# Mutating a minibinder against an acyl-ACP thioesterase hotdog domain

The starting design was a helical minibinder of 64 residues, modelled without a reliable position on its target, an acyl-ACP thioesterase N-terminal hotdog domain-containing protein from Flavobacteriia.

Target sequence: MFEKKIRVQQSDLDQLEHVNNVKYVDWVQDIALEHWNKKAPLEMQEKWVWVMTKHCIEYRKASFLGNTISVKTYLESSNGAMATRIVEFYNESDNKASVTSTTSWCLLDASTFKPKRIPEDVSAVFIE

Starting binder: GFHELYQELLRAPPEDEPRRRRLRAELRALVAEIERSGDPDAFFPRAFAGEIQRQIDKMEREAQ

Predicted structure:
């Protein structure tokens, strides 16, 4: 489990004064990279690249200027070269996620850009 | 390769803006070259290039 907090700013809003749906897509990519960059050793970051191949996102409840959003993410599963990541966005103290994301990620060899089976040491980076 | 340049940018000291600007410019040129290729088999390099472009754009906004 990896998590952070985001304070909603004016630049995050759409014309209806709630967080832009596209902004959540941006935040999903950000926290996935932050998780990898914070947990993976630099040598591992040099050797491996992750590319998103599928994004499913569900918007259940709007968030507004000044809200604090708790973002939580983890790998749900992996198989071969592919991993499935969950990202959950909780507004303020809500106990249900306002937005949830499921993403599929492919591990690539950084020198060839070809898919490679996820080594156990790489998958272990995301455990916690 | 352009992954190596990206890693070099991530390692560059935050206060060394001239070096970081040069690295961002080199990376933008490589991204543009990949986008011009039109090779359908280049999906993974193009997808990674797109993410690099997104990250560079964020860095430049934060530097302003």

All structures and binding outcomes here were computed, with no affinity measurements behind them. Each variant was compared with its parent, the best design up to that point. Residues belong to the binder unless identified as the target's.

## Arg11 to Tyr, Phe48 to Val, Arg54 to His

Arg11 lay in helix 1, Phe48 and Arg54 in helix 3, all without assignable contacts. For these mutations, predicted binding was lower. Two positive charges and a phenyl ring were gone, but the placement remained too uncertain to show which mattered.

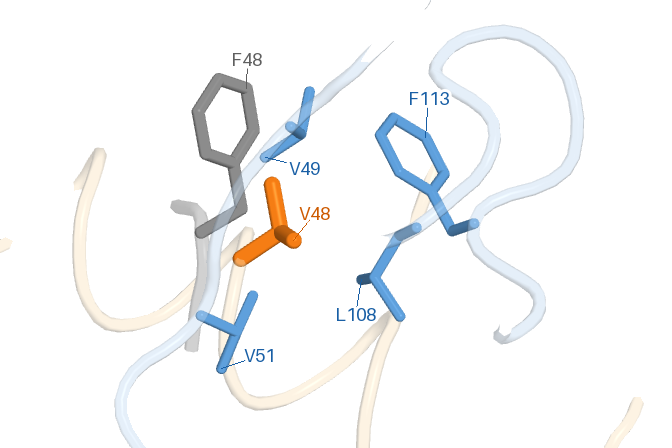
Phe48 to Val near target Val49, Val51, Leu108 and Phe113, with the old side chain gray, the new one orange and target residues blue. Here and below, any dashes link polar atoms that lie close in one sampled model; a bond that most other predictions lack is treated as absent in the text.

## Phe44 to Asn

This mutation replaced an aromatic residue in helix 3 with a small amide. The modelled hold on the target was looser. No dependable pose emerged, though losing hydrophobic surface was a plausible cause.

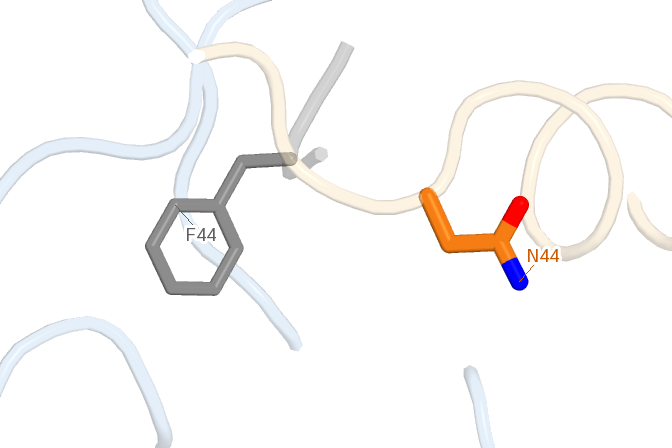
Phe44 to Asn, with the old binder overlaid on the new pose and no target residue near enough to draw.

## Phe48 to Tyr, Arg54 to Glu

These helix 3 mutations added a hydroxyl and reversed a charge. Together they were neutral for predicted affinity. The binder still had no settled position, so this said little about either site.

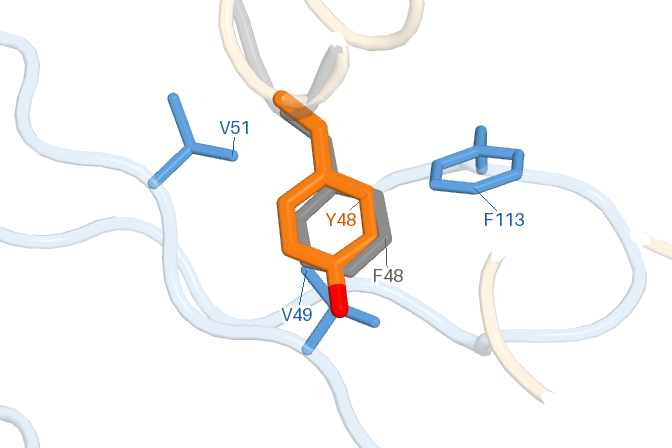
Phe48 to Tyr near target Val49, Val51 and Phe113.

## Arg11 to Trp

A bulky indole replaced the flexible, charged side chain in helix 1. Computed binding was lower. The charge may have been useful, but no trustworthy contacts were available to confirm it.

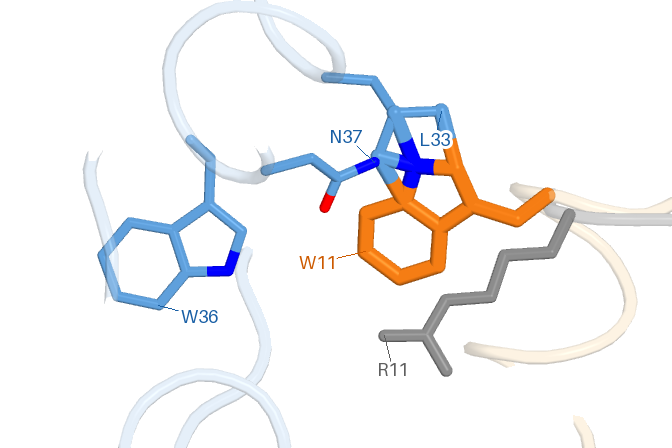
Arg11 to Trp near target Leu33, Trp36 and Asn37, with the old binder overlaid on the new pose.

## Gln7 to Leu, Pro45 to Glu

Helix 1 gained a hydrophobic side chain, and helix 3 exchanged a proline for an acid. The predicted hold was neither tighter nor looser. The pose stayed unresolved, and opposing effects could not be excluded.

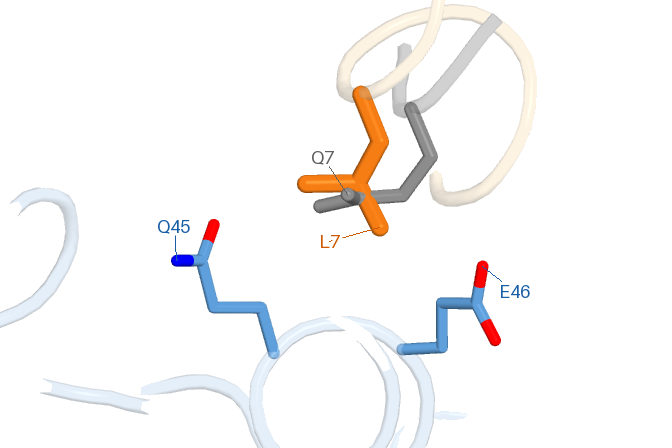
Gln7 to Leu near target Gln45 and Glu46.

## Arg11 to Ile, Arg54 to Asn

Both arginines became shorter, uncharged residues. The pair reduced predicted affinity, again without a reliable pose. Every variant lacking Arg11 had so far fared worse, hinting that its charge or reach mattered.

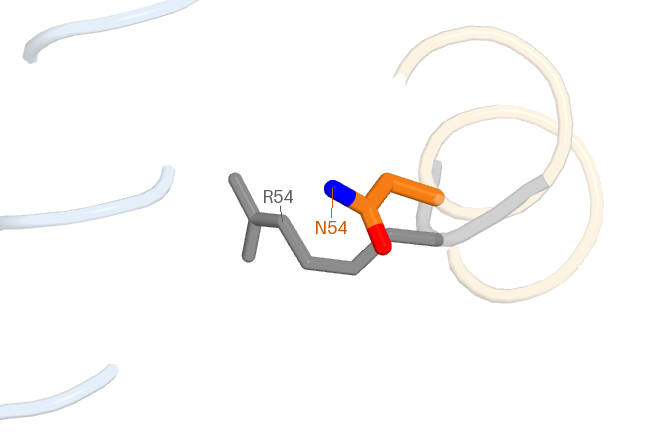
Arg54 to Asn, with the old binder overlaid on the new pose and no target residue near enough to draw.

## His3 to Arg, Glu15 to Ala, Phe43 to Arg

These mutations, in helix 1, a loop and helix 3 respectively, made the binder more positive. Modelled binding was lower. With the interface still undefined, contacts offered no explanation.

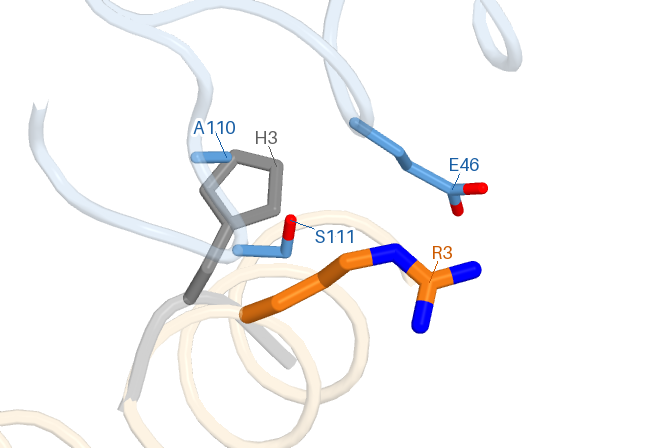
His3 to Arg near target Glu46, Ala110 and Ser111, with the old binder overlaid on the new pose.

## Gln7 to Leu, Arg54 to His, Gln55 to Thr

Leucine at position 7 was combined with shorter polar residues at neighbouring helix 3 positions. The computed hold on the target was about the same, and the binder's placement remained doubtful.

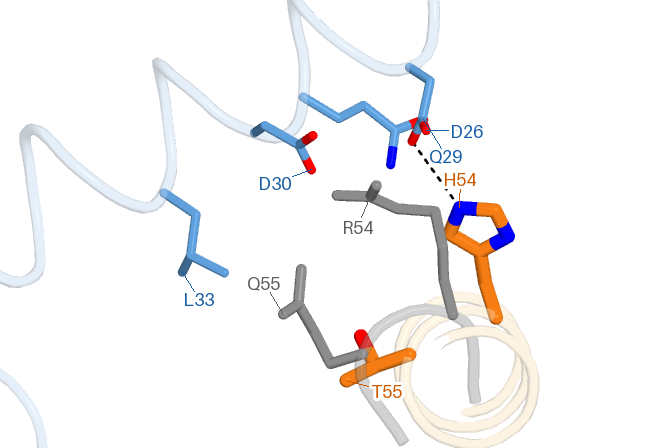
Arg54 to His and Gln55 to Thr near target Asp26, Gln29, Asp30 and Leu33.

## Phe44 to Ser, Phe48 to Met

Two rings a turn apart in helix 3 gave way to a small polar residue and a flexible hydrophobic one. Predicted affinity fell. The pose was uncertain, although the result echoed the earlier polar replacement of Phe44.

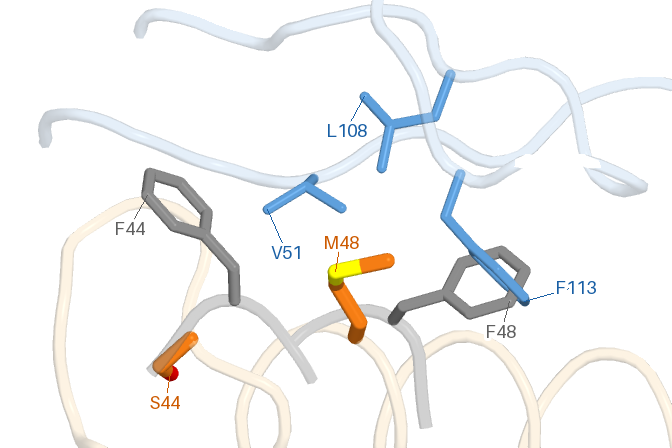
Phe44 to Ser and Phe48 to Met near target Val51, Leu108 and Phe113, with the old binder overlaid on the new pose.

## Gln7 to Leu, Phe48 to Val

This variant paired two mutations previously tried in separate combinations, on a parent still lacking defined contacts. Predicted binding was higher, and the variant became the parent.

A credible interface now appeared. Leu7 rested against the target's helical Gln45 and Glu46, while Val48 met target Val49, on a strand, and Phe113, in a loop. Leucine probably covered the nonpolar stems of its polar neighbours, and compact valine may have let helix 3 settle against the hydrophobic patch. Neither mutation had been tried alone, so the credit belonged to the pair.

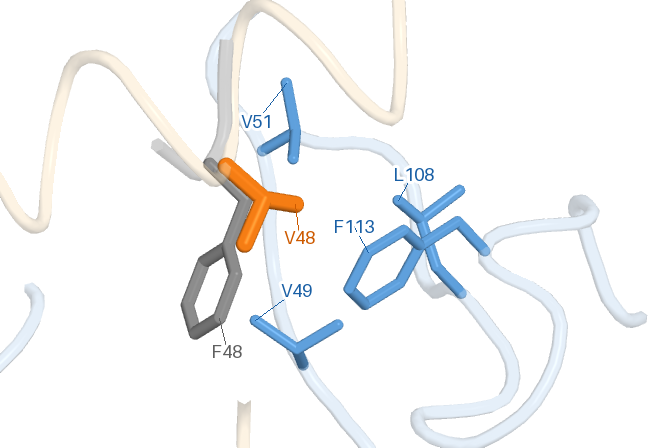
Phe48 to Val near target Val49, Val51, Leu108 and Phe113.

## His3 to Leu, Glu51 to Gln

His3 had hydrogen-bonded to the backbone of target Gln45 and touched target Glu46, Val49 and Ala110. Glu51, in helix 3, had hydrogen-bonded to target Gln29 and lain against target Leu33.

The modelled hold was looser, and the defined pose was lost. Leucine's side chain cannot reproduce histidine's hydrogen bond, a possible cause that could not be separated from the change at position 51.

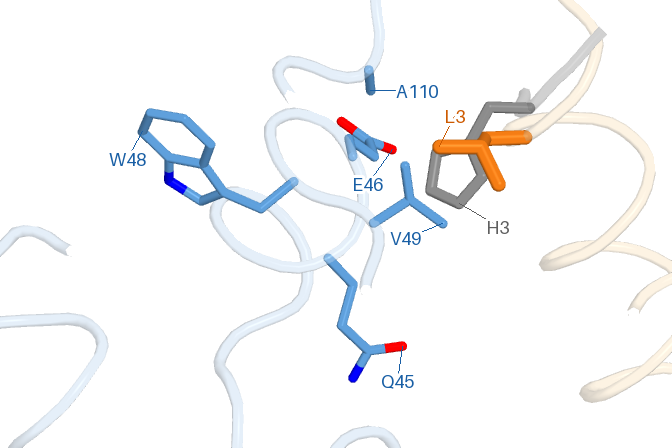
His3 to Leu near target Gln45, Glu46, Trp48, Val49 and Ala110.

## Phe2 to Ile, Arg11 to Phe, Lys58 to Gly

In helix 1, Phe2 had leaned on target Phe113 and Arg11 had formed a salt bridge with target Glu46. Lys58, in helix 3, had paired with target Asp26 and Asp30.

These mutations greatly reduced predicted affinity and left no reliable pose. Removing charge pairs from both helices was a likely reason, and glycine may also have destabilised helix 3. Their separate shares were unknown.

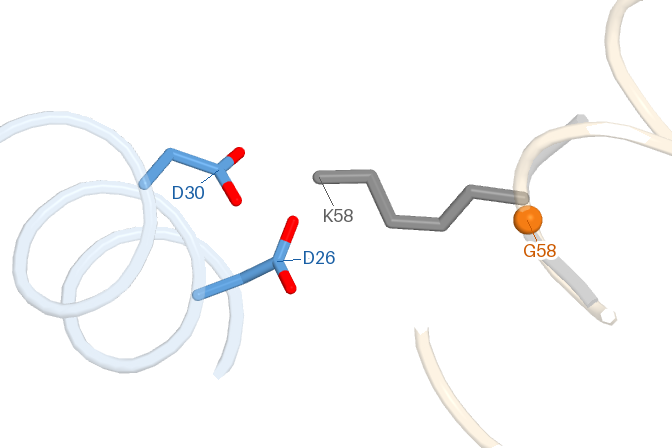
Lys58 to Gly near target Asp26 and Asp30, with the variant overlaid on the earlier design's pose.

## Phe44 to Asn in the Leu7, Val48 parent

In this parent, Phe44 had nestled among target Val51, Cys106, Leu108 and Pro115. With asparagine, computed binding was lower and the placement became uncertain. A small amide presumably could neither fill that hydrophobic site nor find polar partners there, which fitted both earlier polar replacements.

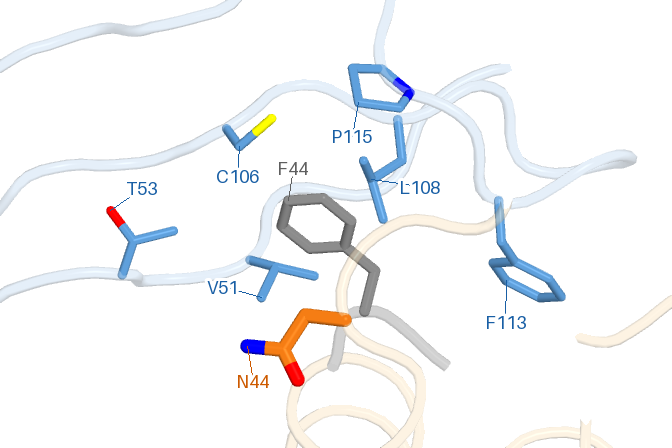
Phe44 to Asn near target Val51, Thr53, Cys106, Leu108, Phe113 and Pro115.

## Phe2 to Ile, Glu4 to Pro, Glu51 to Gln

Phe2 had touched target Phe113, Glu4 in helix 1 had no persistent target partner, and Glu51 had engaged target Gln29 and Leu33. The predicted hold was much tighter, and all three mutations were carried forward.

Ile2 kept the contact with target Phe113, and Pro4 likewise made no lasting contact. Gln51 switched partners, hydrogen-bonding to the backbone of target Trp50 and Met52 and touching target Val51. Meanwhile, Arg54 lost its contact with target Gln29 and its salt bridge to target Asp30.

Unlike glutamate, glutamine can both donate and accept hydrogen bonds, which suits an exposed strand backbone. That was a plausible contribution, though no mutation was isolated. Ile2 and Gln51 had each appeared in a poorer variant, pointing suspicion at the mutations that accompanied them there.

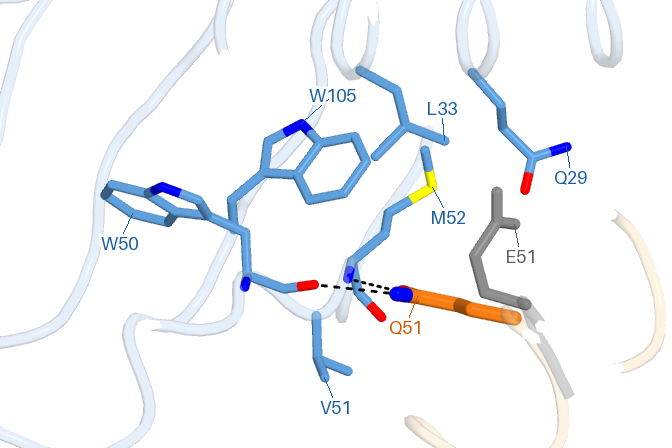
Glu51 to Gln near target Gln29, Leu33, Trp50, Val51, Met52 and Trp105.

## Gln55 to Val

Gln55, in helix 3, had only grazed target Asp30 and Leu33. The substitution enhanced predicted affinity and was kept.

Val55 merely brushed target Leu33, too little to explain the gain alone. Arg54, however, regained its contact with target Gln29 and its salt bridge to target Asp30, so the shorter side chain may have helped its neighbour seat. Lys58 also came close to the like-charged target Lys23, a possible cost.

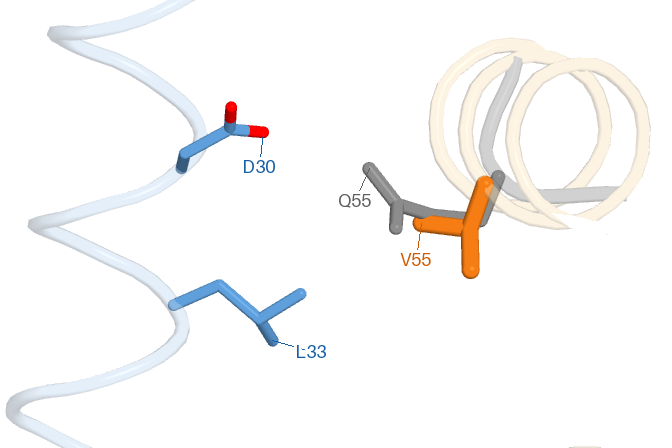
Gln55 to Val near target Asp30 and Leu33.

## Val48 to Phe

Val48 had sat against target Val49 and Phe113. With the original phenylalanine restored, modelled binding was lower, so valine stayed.

The ring kept those contacts and added target Val51, but Lys58 lost its salt bridge to target Asp26. The extra bulk may have shifted helix 3, giving up a distant charge pair for local packing.

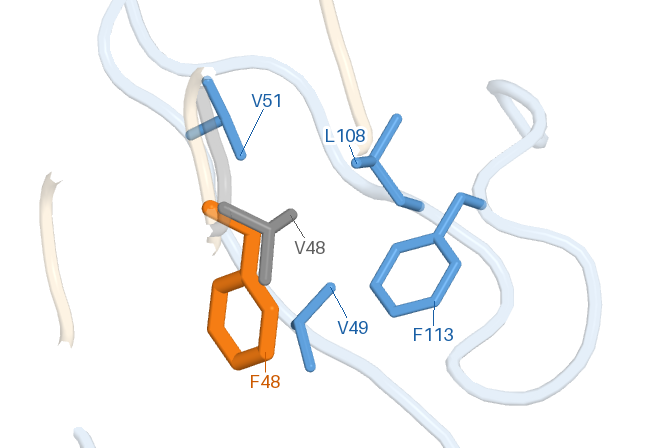
Val48 to Phe near target Val49, Val51, Leu108 and Phe113.

## What the predictions favor

The best design carried Ile2, Pro4, Leu7, Val48, Gln51 and Val55. It had a confidently modelled interface and far better predicted binding than the start.

Final binder: GIHPLYLELLRAPPEDEPRRRRLRAELRALVAEIERSGDPDAFFPRAVAGQIQRVIDKMEREAQ

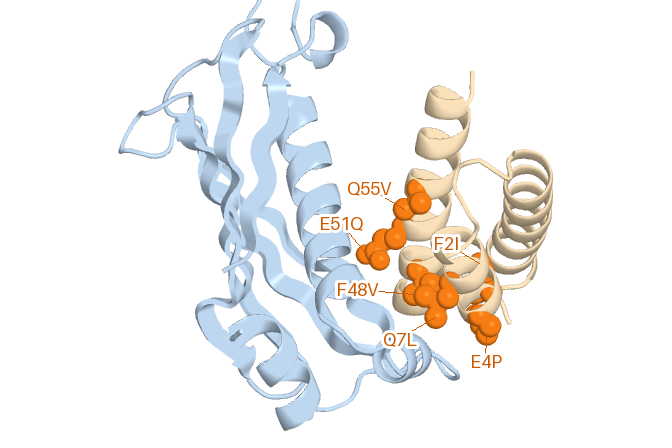
The final complex, with the target pale blue, the binder pale orange and side chains differing from the start shown as orange spheres.

The predictions favor hydrophobic side chains of fitting size on the target's strands and adjoining loop: large Phe44 against target Val51, Cys106, Leu108 and Pro115, and compact Val48 against target Val49 and Phe113. Single mutations supported both choices. Ile2 and Pro45 also covered target Phe113, and Ala47 met target Val51.

Around that patch, the models favor hydrogen bonds to target backbone, from His3 to target Gln45 and from Gln51 to target Trp50 and Met52. They also favor positive side chains facing the target's helical acids: Arg11, alongside Leu7, at target Glu46, and Arg54 and Lys58 at target Asp26 and Asp30. Valine was preferred to glutamine at position 55. Evidence for His3, Leu7, Gln51, Arg54 and Lys58 came from contacts and combined mutations, so it was less direct.

The predictions argue against small polar residues at position 44, restoring phenylalanine at 48, uncharged replacements for Arg11 and, more tentatively, removing His3 or Lys58.